The surface we are looking at belongs to RelE, the toxin of a bacterial addiction module. It consists of an exposed strand edge and the neighbouring helices, where a hydrophobic patch lies among charged side chains. Our starting binder, a 74-residue miniprotein, pairs a strand with that edge and lays helices over the patch.

Here is the target: MREIDITEECLEFIDKQDDRVSLKFFQLIEVIGEIKIVNSNFLKKLQSTQFYELRIKAGNEYRIVIFAIDHLNFAECTKAVCLCGFQKKGTKDYKKVIKQAERILEDYQKEK

And here is the starting binder: EEEEEEEEEEELGFRRSEVDFFYAFASALLSDRYRFRAPEDLIIRILKRLASLFSDDPDVPRIFRRALRRLLRR

A model of the two together, with the target as the first chain:
């Protein structure tokens, strides 16, 4: 079982999406909070980064950037934070999104 | 967990599994597992939108109110 923190930036993104994306998001955070080994169809490590991505398909494709707070391996971690989200439209968005996620993570860690 | 395949309608209809997930999410909010680090008005807006998807279920307003009370006490 895992504790899941969700940032304002992540919730702002979700609030802007249609209801089906929002519903799927909450379904999947329950899964990652309850299940030790999450199917790679829903959660994948972003190679060359410190983050995971939660994968939401609801017509279009959406991603939520997640940091495993207390362990590098998601299966072993007991606390994670959803930092931000984006709609996957092409190849350029990942660089900016990773910088955004790093900035949000830094702010999140300072509050602790 | 393996998500059950939902082959049929992905359009505007609401499936029973979606109602069941809303109930599961609301129940999880009564635990300490989830923490929303956002202004209360944003959290309330999202929860109201999600609850309205199931407005014809007589239990949804009650469950929504309990989840909202839990979130606002944080």
């Amino acid at each position: 079982m895992r504790e899941i923190d969700i940032t304002e930036e992540c919730l702002e993104f979700i609030d802007k999406q249609d209801d089906r994306v929002s519903l799927k998001f909450f379904q999947l955070i329950e899964v990652i909070g309850e299940i030790k080994i999450v199917n790679s169809n829903f959660l994948k490590k972003l190679q060359s980064t410190q983050f995971y991505e939660l994968r939401i398909k609801a017509g279009n494709e959406y991603r939520i950037v997640i940091f495993a707070i207390d362990h590098l391996n998601f299966a072993e971690c007991t606390k994670a934070v959803c930092l931000c989200g984006f709609q996957k439209k092409g190849t350029k968005d990942y660089k900016k999104v990773i910088k955004q996620a790093e900035r949000i993570l830094e702010d999140y860690q300072k509050e602790k | 967990e393996e998500e059950e395949e939902e082959e049929e309608e992905e359009e505007l209809g609401f499936r029973r599994s979606e109602v069941d997930f809303f109930y599961a999410f609301a129940s999880a909010l009564l635990s300490d597992r989830y923490r929303f680090r956002a202004p209360e008005d944003l959290i309330i807006r999202i929860l109201k939108r999600l609850a309205s998807l199931f407005s014809d279920d007589p239990d949804v307003p009650r469950i929504f109110r309990r989840a909202l009370r839990r979130l606002l006490r944080r």

Every structure and outcome you will see is computed, not measured. Each candidate adds mutations to the working design, the best binder so far, and is compared with it. Mutations are always in the binder.

## Candidate 1

For the variant with E1→R, E10→L, R33→Y and L53→K, predicted affinity falls sharply. The model cannot place it reliably, so we reason from the old contacts. Binder E10 and R33 form salt bridges with target R20 and E34, which neutral replacements cannot keep. L53 rests on target D19, while E1 has no steady partner. The lost charge pairs are plausible causes, but neither is isolated.

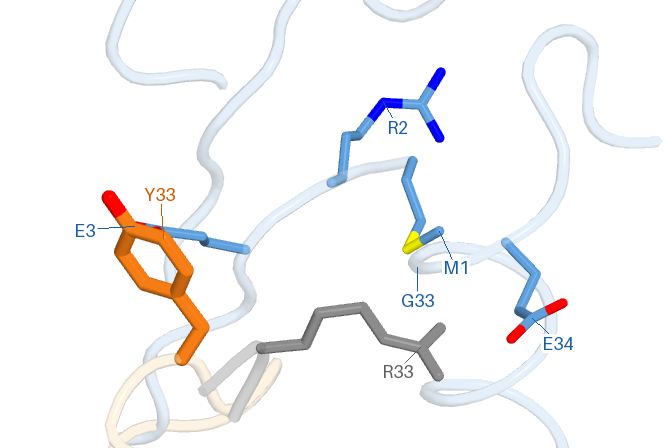
R33→Y overlaid on the earlier pose near target G33 and E34, with the old side chain gray, the new one orange and target residues blue. These views use one predicted model apiece and draw its polar contacts as dashes; the text counts only contacts that most of the models share.

## Candidate 2

Introduced together, R33→Q, R35→A, F36→Q and L53→Y produce a large predicted loss in binding, with no dependable pose. The original F36 sits against target I6, L11 and F26, a greasy spot that probably suits polar glutamine poorly. The binder also gives up the charge at 33 and the R35 side chain that lies on target D5.

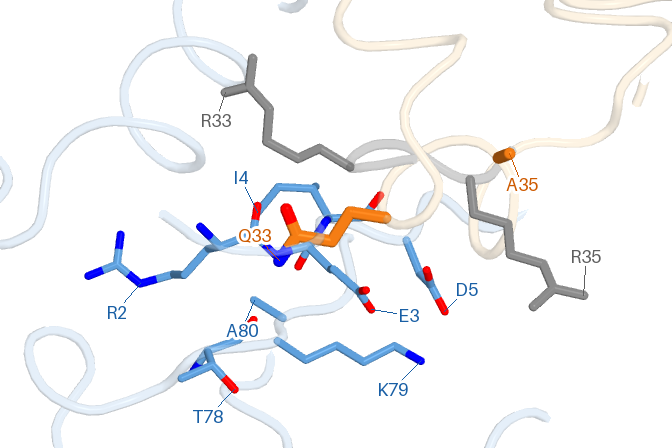
R33→Q and R35→A overlaid on the earlier pose near target E3, I4 and D5.

## Candidate 3

With D32→R, R33→H, R35→D and R49→D, the binder is predicted to associate far less readily, and its position is uncertain. Binder R49 normally bridges target D15 and D19, and R35 lies beside target D5. Aspartates there would face like charges, a likely cost, though the other mutations may contribute.

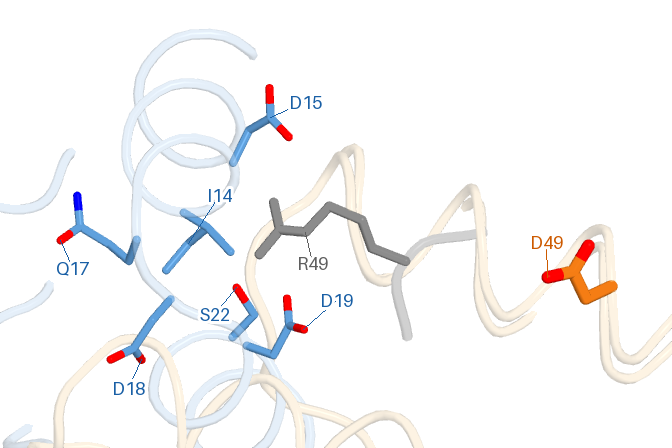
R49→D overlaid on the earlier pose near target D15, D19 and S22.

## Candidate 4

Predicted binding after R33→F alone is much weaker, and no reliable complex emerges. The arginine, in the loop before the binder's strand, makes a backbone hydrogen bond to target I4 and a salt bridge to target E34. Phenylalanine could still make the backbone bond, so I suspect the missing charge or the bulky ring.

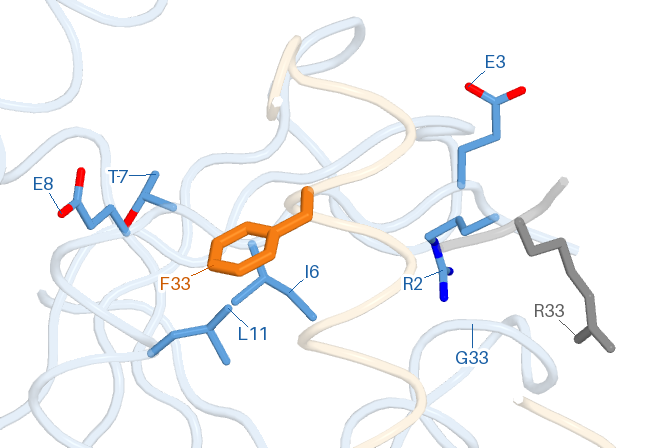
R33→F overlaid on the earlier pose near target R2, E3 and G33.

## Candidate 5

Per the model, F14→Y probably boosts affinity. This loop phenylalanine has no steady target contact, whereas tyrosine hydrogen-bonds to target E30 and lies against E30 and V31. The added hydroxyl seems to give the ring a polar anchor. Binder F21 also gains packing, while R49 loses its bond to target S22. We carry Y14 forward.

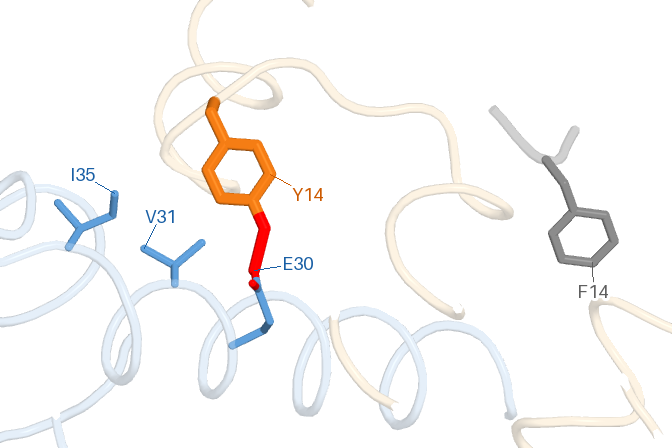
F14→Y near target E30 and V31, with the old binder overlaid on the new pose.

## Candidate 6

For the variant with E5→Q, E9→L, A28→V and R37→L, predicted affinity rises. The pose shifts, and previously idle positions in the binder's first helix engage. Q5 tucks against target L28 and F42 and hydrogen-bonds to target K24 and the backbone of N41, R55 and K57. Binder L9 meets target Q27 and F42, and V28 just grazes target F26.

On the binder's strand, L37 gives up arginine's salt bridge to target D5 but keeps the backbone pairing and the packing on target I6 and Y108. The wider footprint may explain the gain, though no single mutation can claim it. All four stay.

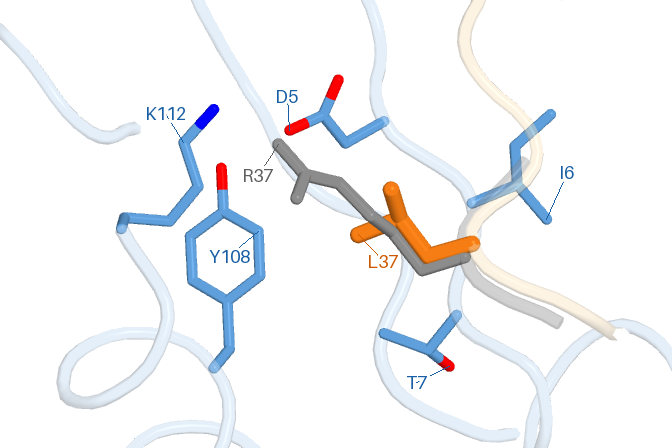
R37→L beside target D5, I6 and Y108.

## Candidate 7

Introduced into the working design, Q5→D produces a large predicted loss in binding, leaving no trustworthy pose. Glutamine's amide can both donate and accept hydrogen bonds. Aspartate is shorter, cannot donate, and would bring a charge close to target L28 and F42. The site seems to prefer a neutral amide, despite the target lysines nearby.

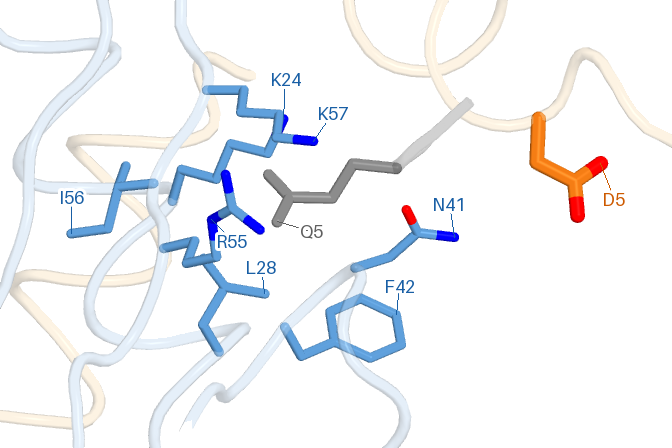
Q5→D overlaid on the earlier pose near target K24, N41, F42 and K57.

## Candidate 8

With E6→T, Y14→F, L37→Y and P39→H, the binder is expected to associate far less readily, and the model cannot settle its placement. Binder E6 loses the charge that pairs with target R20 and K24. Y14 loses its hydroxyl, which in the working design bonds to target E34. Larger rings at 37 and 39 might also crowd the target around I6 and E8.

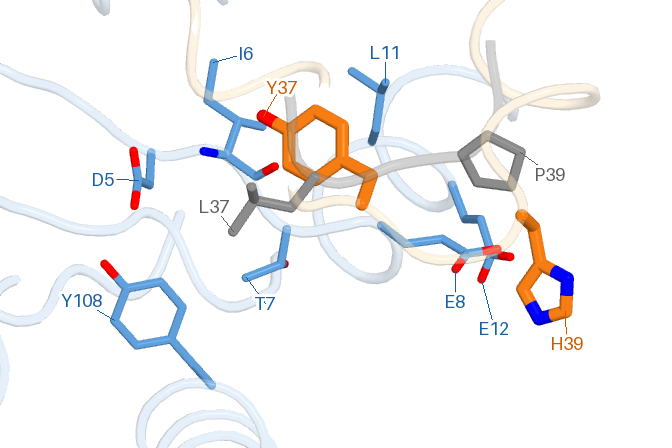
L37→Y and P39→H overlaid on the earlier pose near target I6, E8 and Y108.

## Candidate 9

Predicted binding after F21→A, A24→S and R33→K is stronger. In the binder's second helix, alanine 21 still touches target L23 and Q27, so the ring appears dispensable. Serine 24 stays against target Q27 and adds a hydrogen bond to E30. Lysine 33 drops a bond to the backbone of target R2 but preserves the E34 salt bridge, consistent with charge mattering there. We keep all three without knowing which helps most.

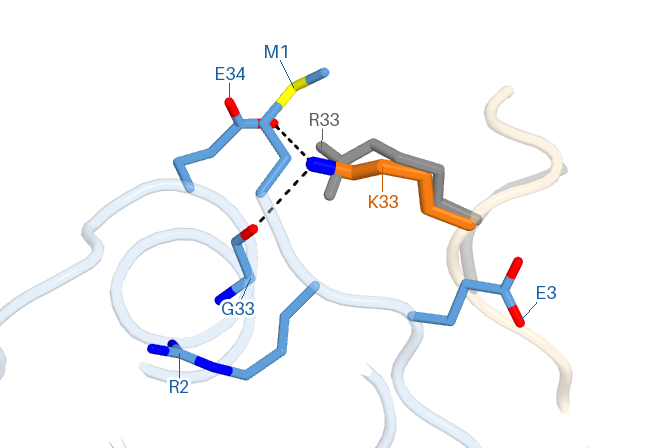
R33→K beside target M1, G33 and E34.

## Candidate 10

Per the model, combining Q5→I, R35→H, F36→W and L42→Q probably lowers affinity a great deal, and no convincing pose remains. Isoleucine lacks the hydrogen-bonding amide of binder Q5, and histidine is unlikely to keep R35's salt bridge to target D5. Around target L11, tryptophan adds bulk and glutamine adds polarity. Any of these could be responsible.

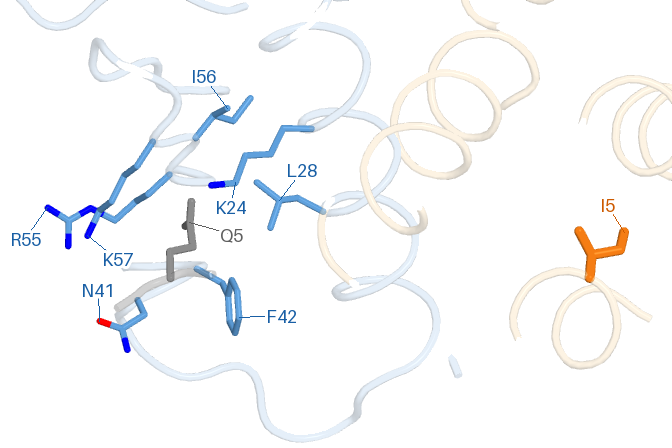
Q5→I overlaid on the earlier pose near target K24, L28, F42 and K57.

## Candidate 11

For the E8→D variant, predicted affinity falls. In the binder's first helix, both acids hydrogen-bond to target N39 and N41 and touch F42. Aspartate, one carbon shorter, no longer packs against N41, and binder L9 slips off target L28. Since the charge is unchanged, reach may be what counts. We stay with glutamate.

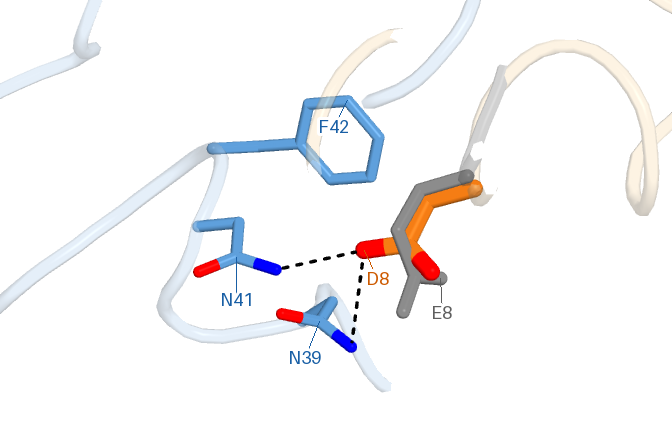
E8→D beside target N39, N41 and F42.

## Candidate 12

Introduced into the working design, E4→K, L9→G and L42→Y produce a steep predicted loss in binding, without a reliable pose. Binder E4 only brushes target N41, so the leucines are likelier suspects. Glycine removes L9's packing on target L28 and F42 and tends to loosen helices. Tyrosine may be too large for leucine's place against target L11, E12 and D15.

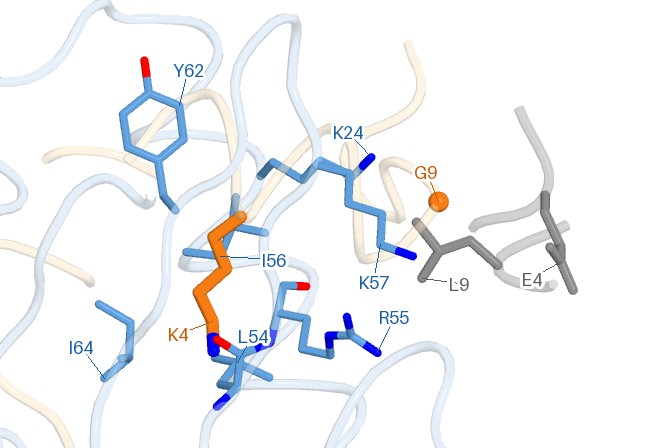
L9→G and E4→K overlaid on the earlier pose near target K24, R55 and K57.

## Candidate 13

Carrying E8→K, R49→E, L53→F and F54→Y, the binder is predicted to associate far less readily, with its placement unresolved. As in candidate 3, an acid at 49 would confront target D15 and D19. Lysine at 8 also replaces the hydrogen-bond partner of target N39 and N41, and side chains grow beside target D19 and L23. We cannot separate these effects.

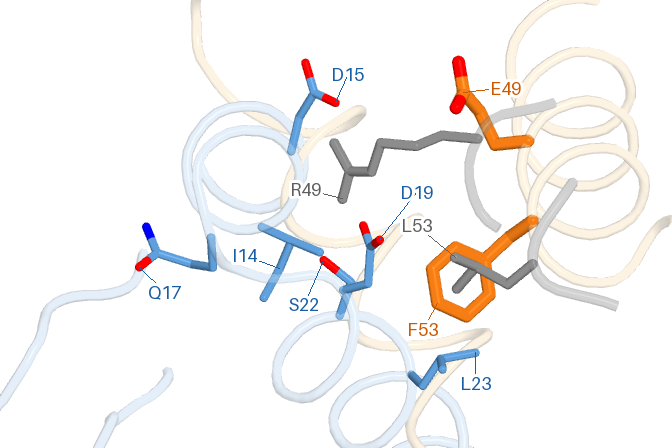
L53→F and R49→E overlaid on the earlier pose near target D15, D19 and L23.

## Candidate 14

Predicted binding after E18→R, R35→G and A38→V is much weaker, and the model finds no dependable arrangement. Binder R35 pairs through its backbone with target I4 and I6. Glycine may make that strand too flexible, and it removes the salt bridge to target D5. The other mutations alter side chains touching target L23 and E8, so the cause remains open.

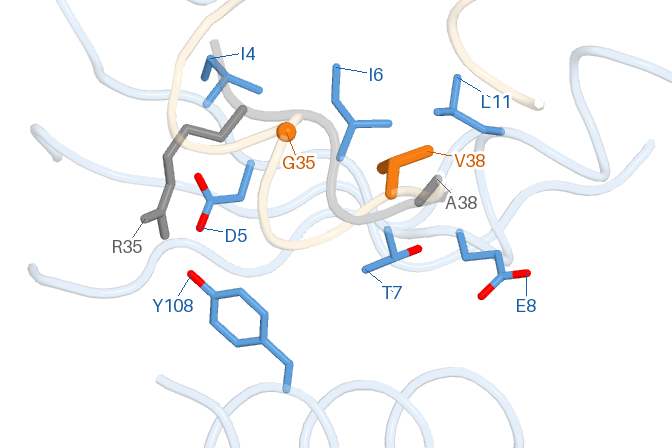
R35→G and A38→V overlaid on the earlier pose near target I4, D5, I6 and E8.

## Candidate 15

Per the model, L37→M probably leaves affinity about the same. Methionine reproduces leucine's packing on target D5, I6 and Y108 and its backbone bonds to I6 and E8. Minor contacts shift elsewhere, but either medium-sized hydrophobic side chain seems to serve. The working design keeps leucine.

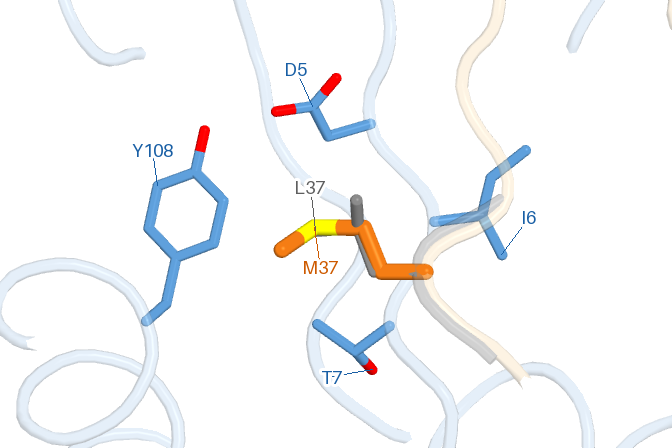
L37→M beside target D5, I6 and Y108.

## Candidate 16

For the S27→R variant, predicted affinity rises. In the binder's second helix, serine's hydrogen bond to target E30 becomes a salt bridge. Binder Y14 and S24 also gain contacts with E30, which may thus be enclosed more fully. That apparently outweighs losses elsewhere, including the bridge from binder E2 to target R20. R27 is carried forward.

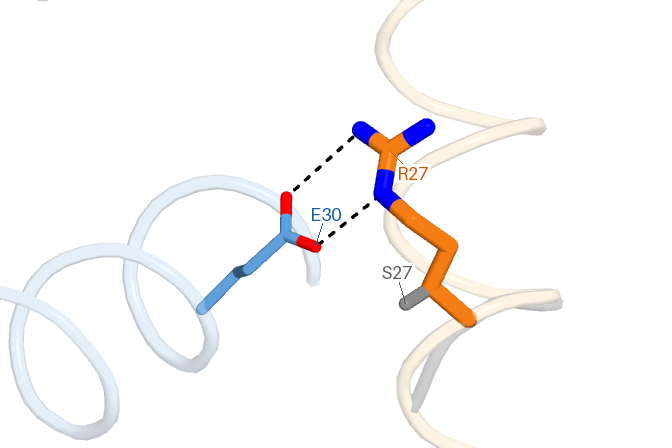
S27→R beside target E30.

## Candidate 17

Introduced into the working design, F25→M produces a predicted loss in binding. Both side chains touch target F26, and nearby packing on target E30 merely passes from binder S24 to R27, so the contacts explain little. Perhaps a rigid ring fits F26 better than a flexible chain. Phenylalanine stays.

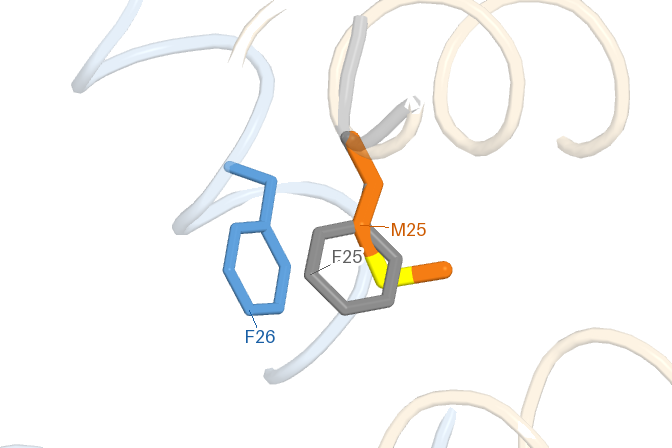
F25→M beside target F26.

## What this target asks for

The best design is candidate 16, predicted to bind far better than the start, with a confidently modelled interface.

Here is its sequence: EEEEQEEELEELGYRRSEVDAFYSFARVLLSDKYRFLAPEDLIIRILKRLASLFSDDPDVPRIFRRALRRLLRR

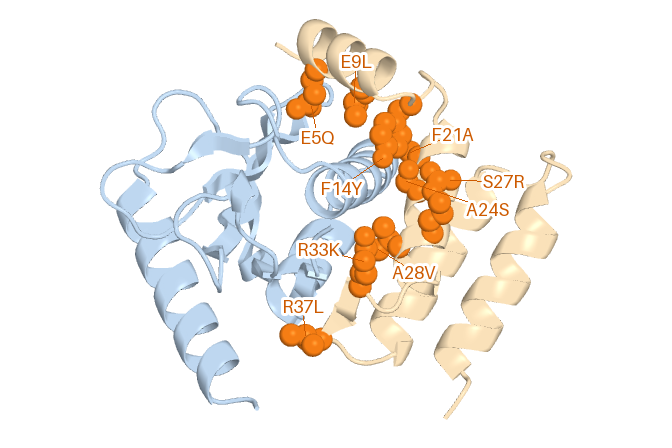
The whole final complex, with the target pale blue, the binder pale orange and side chains that differ from the start as orange spheres.

The predictions favor a binder whose backbone, from 33 to 37, pairs with target I4, I6 and E8, with leucine or methionine at 37. Hydrophobic binder residues F25, F36, L42, I46 and L50 cover the patch around target L11 and F26, although only F25 is tested alone.

They favor positive charge facing the target's acids: binder R27 at E30, K33 at E34, and R45 and R49 at D15 and D19. Hydroxyls on binder Y14 and S24 complete the group around target E30. In the binder's first helix, they favor a neutral amide at 5 and a full-length glutamate at 8, with L9 alongside on target F42.

On single-mutation evidence, the predictions argue against aspartate at binder positions 5 or 8, methionine at 25 and phenylalanine at 33. More tentatively, since these come only in combinations, avoid acids at 35 or 49, glycine at 9 or 35, and polar or bulkier replacements at 36 and 42.